Designing a minibinder for a streptococcal GNAT family acetyltransferase

The target is a GNAT family acetyltransferase from Streptococcus, possibly one domain of it: MIRPARLSDCTQLVPLYADLGYPMEAAEIREILRNLLAQPDYAFLVMEEENQLLGFIVHTKLYFVERRGSYHRILALVVAKEHRHKGVATALVNAVKESAQRDGSKALALNSGINEQRRGAHAFYEQYGFEKGTFGFAYSLD

The starting binder is: GVEEVLRQLTPAERELAELSVPIVKNYFRAGRPLRPAFARVADVLADLRTGNFGPEPRRRETRRLVWRAVELKVAELRQ

Folding the sequences together gives this model.
Amino acid sequence: MIRPARLSDCTQLVPLYADLGYPMEAAEIREILRNLLAQPDYAFLVMEEENQLLGFIVHTKLYFVERRGSYHRILALVVAKEHRHKGVATALVNAVKESAQRDGSKALALNSGINEQRRGAHAFYEQYGFEKGTFGFAYSLD
Amino acid sequence: GVEEVLRQLTPAERELAELSVPIVKNYFRAGRPLRPAFARVADVLADLRTGNFGPEPRRRETRRLVWRAVELKVAELRQ
Repeated sequence: MIRPARLSDCTQLVPLYADLGYPMEAAEIREILRNLLAQPDYAFLVMEEENQLLGFIVHTKLYFVERRGSYHRILALVVAKEHRHKGVATALVNAVKESAQRDGSKALALNSGINEQRRGAHAFYEQYGFEKGTFGFAYSLD
Repeated sequence: GVEEVLRQLTPAERELAELSVPIVKNYFRAGRPLRPAFARVADVLADLRTGNFGPEPRRRETRRLVWRAVELKVAELRQ
């Protein structure tokens, strides 16, 4: 079952955050959930079976500048190592696609980092039907 | 007011209110309909079903109090 994340999910999210490449304590994840779940356009979805979290996907609605309309950007996707190759990632992306279609959005987008622990994610996204696009640039303000 | 309601909640219960109230505030200030905000509050309160929030009568009261805090906040915002 795919559902919105809850504050109590923070404990089970610890190993999933580690699998995503960003290990952190449950208390910090709880604060991230509190911030994201309060935002109108953000969604944090988990796939749960038998009280286990199999994976999660986070996305937000954005609007185009160059034309009318909106799209959803996938900000994170992870599947627990022990539950890979069981269609969990596809089900999570399908949930985002369905949400985007319901609100009239025109596209899904994401940036997938080079050298992230999830390098196999590039292959998944291409197989799903995403097209590689342009470069992403970042400037740290630390 | 909202603070009076929050005083009736334990620290764990208060976390639910302290997420639920900003949800409606943020939707309101963004000019969005509040029905989706209320749906998100209901999702927040799903923790009462599975969490360490005491027996069923207390959990019903907690749900009522959180919704009261939300309603008070909406009323404040609409002034």

All structures and binding outcomes here are computed predictions, not measurements.

In the starting design, binder L19 packs against the target's L7, R34, L37 and A38, and binder D43 against target P4. What are L19D and D43E together likely to do to binding? Likely diminish it greatly. No reliable binding pose emerges. Putting a charge into a largely nonpolar patch is a plausible cause, though D43E may contribute.

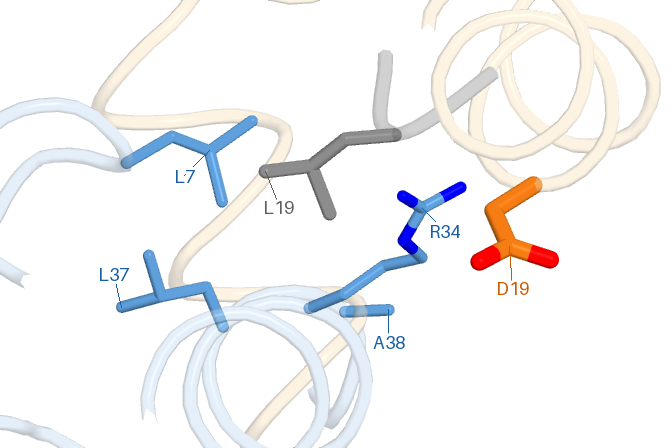
L19D overlaid on the starting pose near target L7, R34, L37 and A38, with the old side chain gray, the new one orange and target residues blue. The close-ups each come from a single predicted structure, whose polar contacts are dashed; the description keeps to bonds found in a majority of the models.

Binder E15 forms salt bridges with target R30 and R34, while binder I23 rests against target A38. What consequence do E15F and I23V have? Predicted binding becomes much weaker, and the binder's placement is uncertain. Phenylalanine cannot pair with the arginines and valine has less reach than isoleucine, so either edit could be responsible.

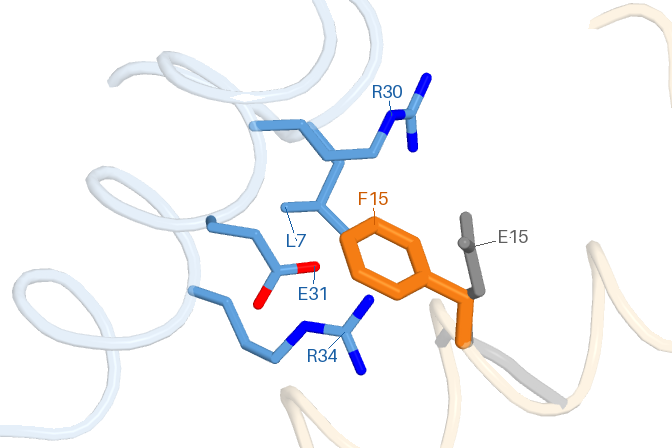
E15F overlaid on the starting pose near target L7, R30, E31 and R34.

Does L19F alone, exchanging the leucine against target L7, R34, L37 and A38 for an aromatic ring, weaken binding? Yes, it is predicted to do so sharply, leaving no dependable pose. Both side chains are hydrophobic, which suggests that this patch also selects for size and shape.

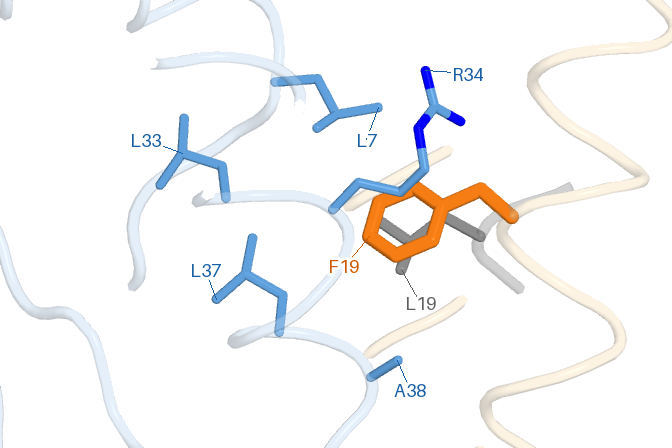
L19F beside target L7, L33, R34, L37 and A38.

Binder Y27 lies against target P40 and hydrogen-bonds to its backbone. What is Y27W likely to do when combined with L19W at the leucine's patch? Likely diminish binding severely, with no convincing pose. Tryptophan may be too bulky at position 19, as phenylalanine appears to be, so Y27W cannot be judged separately.

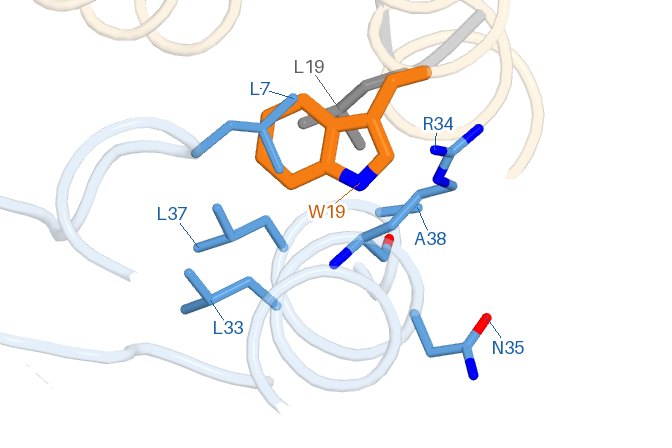
L19W overlaid on the starting pose near target L7, R34, L37 and A38.

Binder R40 hydrogen-bonds to the backbone of target L37, Q39, P40 and Y42, and packs against that proline. What consequence does R40E have? Modelled binding becomes far weaker, and no trustworthy complex forms. Arginine can donate hydrogen bonds to several backbone carbonyls at once, whereas glutamate would probably repel them.

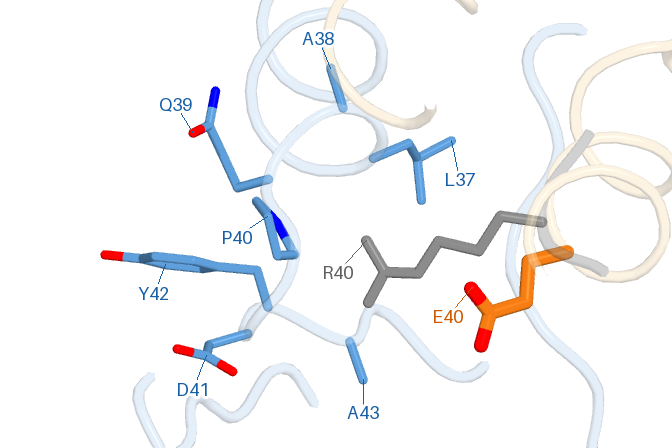
R40E overlaid on the starting pose near target L37, Q39, P40 and Y42.

Binder A46 sits against target R6. Does A46E weaken binding when paired with R40Q at the backbone-binding arginine? Yes, the predicted loss is large, and the pose is unresolved. Glutamine is neutral, shorter than arginine and has fewer donors, which could explain the result, but A46E is not tested alone.

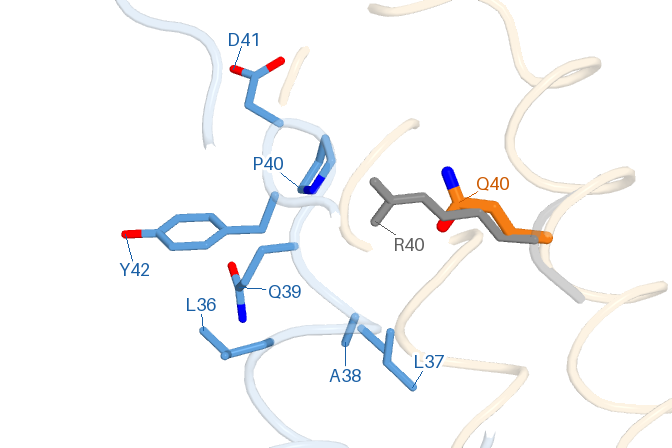
R40Q overlaid on the starting pose near target L37, Q39, P40 and Y42.

Binder N26 hydrogen-bonds to the backbone of target A38 and touches target P40. Binder D47 packs against target R6 and S8, and hydrogen-bonds to S8 and the backbone of L7 and S8. What are N26W and D47Y likely to do? Likely reduce binding drastically, leaving no credible pose. Large rings probably cannot reproduce these close polar contacts, though the blame cannot be divided.

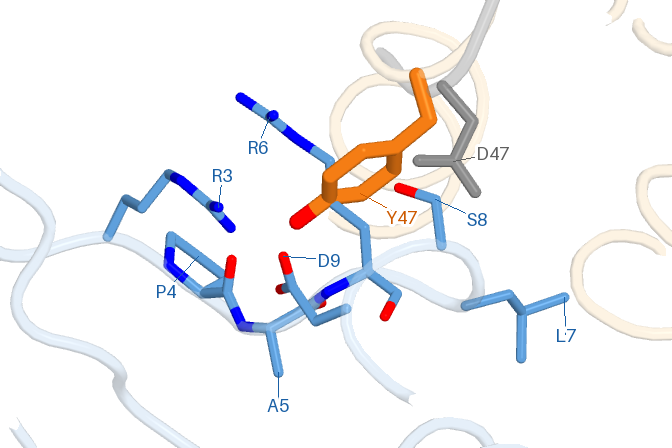
D47Y overlaid on the starting pose near target R6, L7 and S8.

Binder E18 makes a salt bridge with target R34, which binder L19 also touches. What consequence does E18R plus L19F have? Binding is computed to become much weaker, again without a settled pose. E18R brings like charges together, but L19F causes a large loss on its own, so this variant says little about position 18.

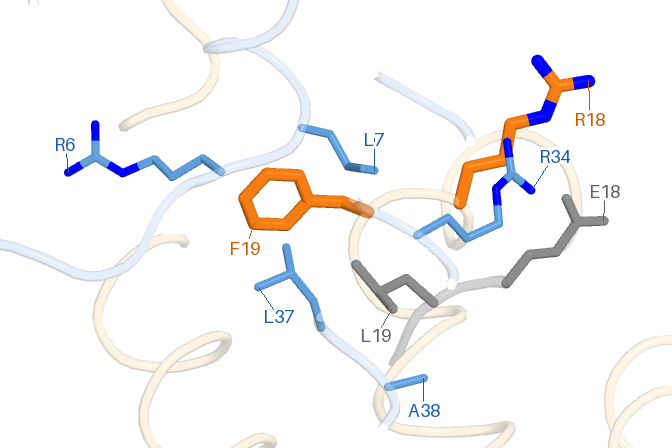
L19F and E18R overlaid on the starting pose near target L7, R34, L37 and A38.

Binder L16 only grazes target L7. Does L16M weaken binding? Yes, it is predicted to, and the starting design remains the running best. The methionine makes no lasting contact with the target, and losing so faint a touch does not clearly explain the decline.

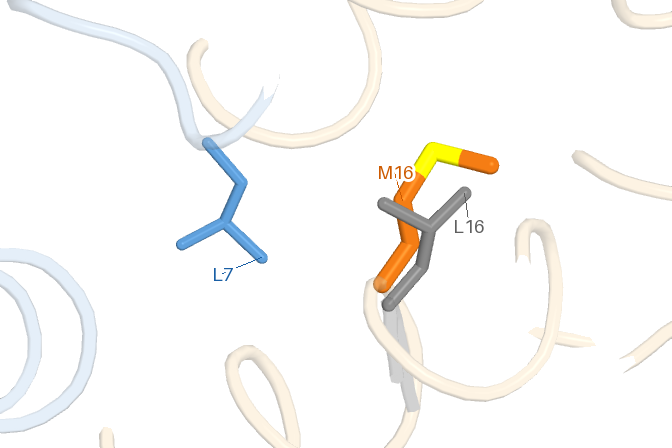
L16M beside target L7.

Binder A46 packs against target R6, and binder R49 holds its own positive charge near that arginine. What are A46K and R49D likely to do to binding? Likely enhance it, and this variant becomes the running best. K46 still packs against target R6, D49 has no persistent target contact, and binder D43 loses its packing on target P4. Relief of repulsion at position 49 is a reasonable inference, but lysine adds a positive charge nearby and neither edit is isolated.

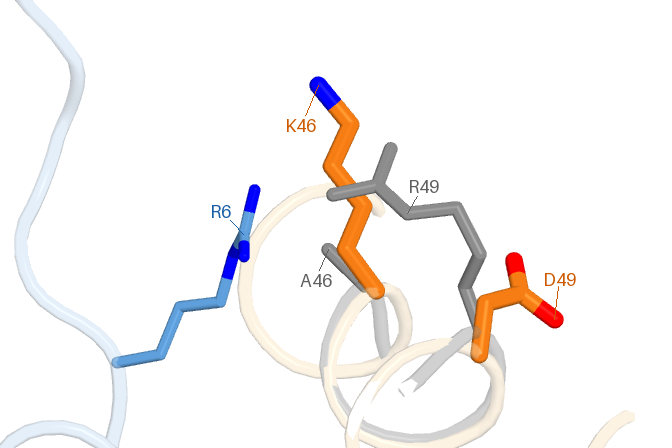
A46K and R49D beside target R6.

In the running best, binder E15 packs against target R30 and forms salt bridges with R30 and R34, while binder K46 leans on target R6. What consequence do E15D and K46A have? Predicted binding becomes weaker, so neither is kept. D15 retains both salt bridges but loses the packing, and A46 only brushes target R6. Side-chain length may matter at either position.

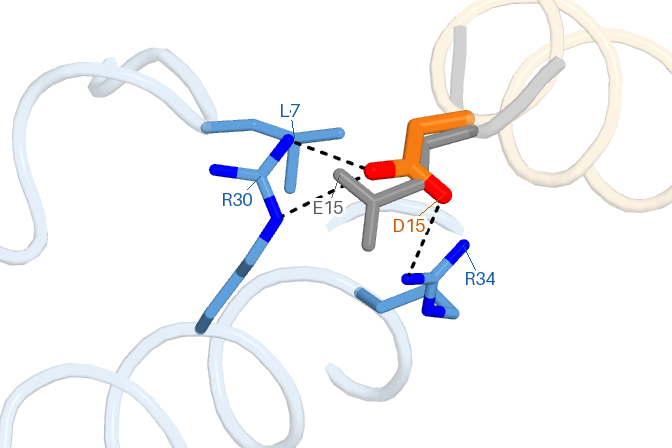
E15D beside target L7, R30 and R34.

Binder T50 makes only glancing contact with target R6 and S8. Does T50V weaken binding? No, binding looks unaffected in the prediction, and the edit is not carried forward. Valine touches the same residues just as lightly, suggesting that the threonine hydroxyl contributes little. Binder E15 gains packing on target L7 and binder D47 a salt bridge with target R6, without evident benefit.

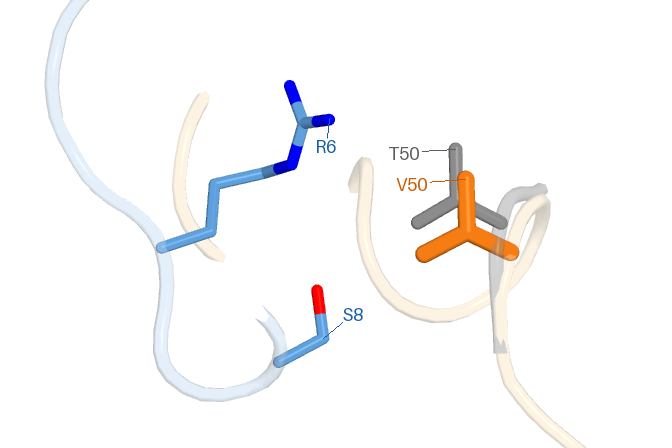
T50V beside target R6 and S8.

What is R40G likely to do, given that binder R40 bonds to the backbone of target L37, Q39, P40 and Y42? Likely diminish binding greatly, with no reliable pose. Glycine has no side chain to make those bonds and may also loosen the helix. Together with the glutamate and glutamine variants, this points to a need for arginine's reach and donors.

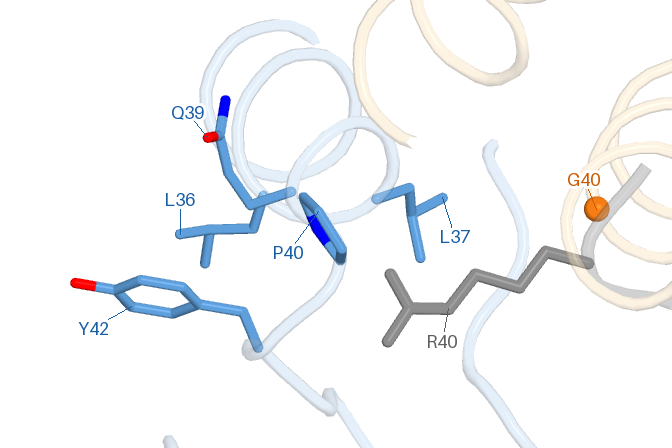
R40G beside target L37, Q39, P40 and Y42.

Binder D43 now only skims target P4 and R6. What consequence does D43N have? Binding is predicted to become stronger, and this variant is the new running best. N43 packs against target P4 and hydrogen-bonds to the backbone of target A5, while binder D47 gains a salt bridge with target R6. The likely reason is that an amide can donate a hydrogen bond to a backbone carbonyl, which a carboxylate cannot.

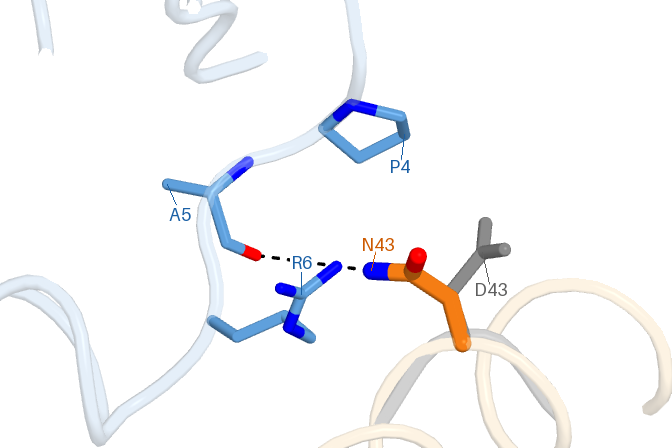
D43N beside target P4, A5 and R6.

Binder P22 lightly touches target A38, and binder V74 has no consistent target contact. Do P22A and V74I weaken binding? No, they strengthen it in the prediction, and both join the running best. Contacts at these positions stay the same, though binder N43 gains a hydrogen bond to target R6. Removing a proline may steady the binder's second helix, or isoleucine may improve internal packing, but the contacts do not settle this.

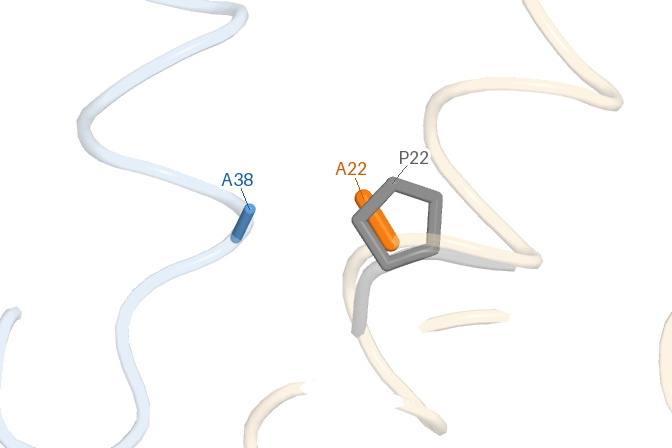
P22A beside target A38.

Binder A22 grazes target A38, while binder D47 has its salt bridge with target R6 and hydrogen bonds to target L7 and S8. What are A22M and D47E likely to do to binding? Likely diminish it, so both are dropped. M22 packs against target A38, and E47 keeps the hydrogen bonds but loses the salt bridge. Binder T50 gains contacts with target R6, yet binder E15 and L19 stop packing on target R34, and binder N43 loses its bond to target A5. Either longer side chain may nudge the binder out of position.

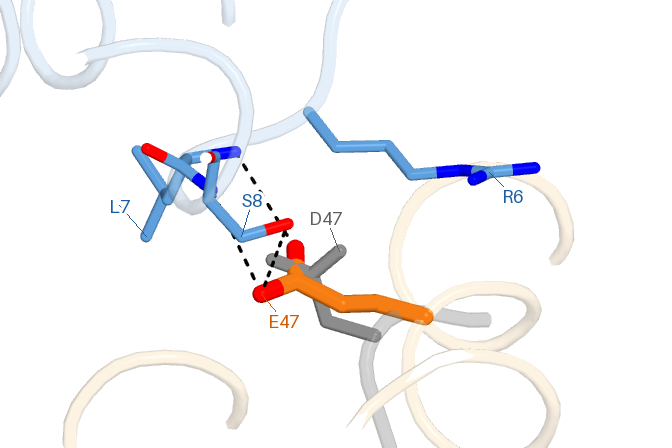
D47E beside target R6, L7 and S8.

Binder E15 now packs against target L7, R30 and R34, with salt bridges to both arginines. What consequence does E15Y have? Modelled binding becomes weaker, and the running best stands. Tyrosine keeps the packing and hydrogen-bonds to target E31 and R34, but the salt bridges disappear, as does the bond from binder N43 to target R6. Neutral hydrogen bonds seem a poor substitute for charge pairing here.

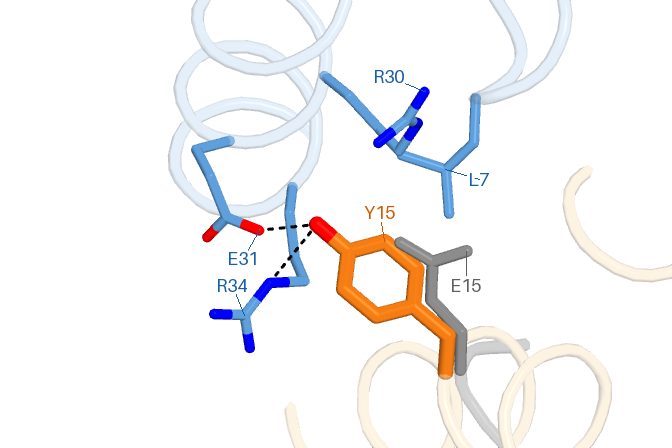
E15Y beside target L7, R30, E31 and R34.

The best design overall carries P22A, D43N, A46K, R49D and V74I. It is predicted to bind far better than the start, with a confidently modelled interface, and its sequence is: GVEEVLRQLTPAERELAELSVAIVKNYFRAGRPLRPAFARVANVLKDLDTGNFGPEPRRRETRRLVWRAVELKIAELRQ

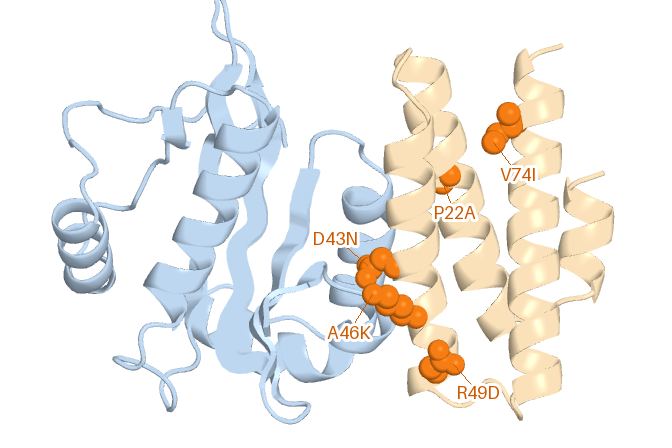
The whole final complex, with the target pale blue, the binder pale orange and side chains that differ from the start as orange spheres.

The predictions favor a binder with leucine at 19, fitted against target L7, R34, L37 and A38, and arginine at 40, bonding to the target backbone from L37 to Y42. They favor glutamate at 15 for target R30 and R34, and asparagine at 43 for target P4, A5 and R6. Aspartate at 47 suits target R6, L7 and S8, although its replacements come only in paired edits.

Around these positions, the best model keeps binder I23, N26 and Y27 against target A38 or P40, and binder R32 paired with target D41. Binder K46 with D49, and A22 with I74, are supported only as pairs. The predictions argue against rings or a negative charge at 19, against giving up the arginine at 40 or the charge at 15, and against methionine at 16.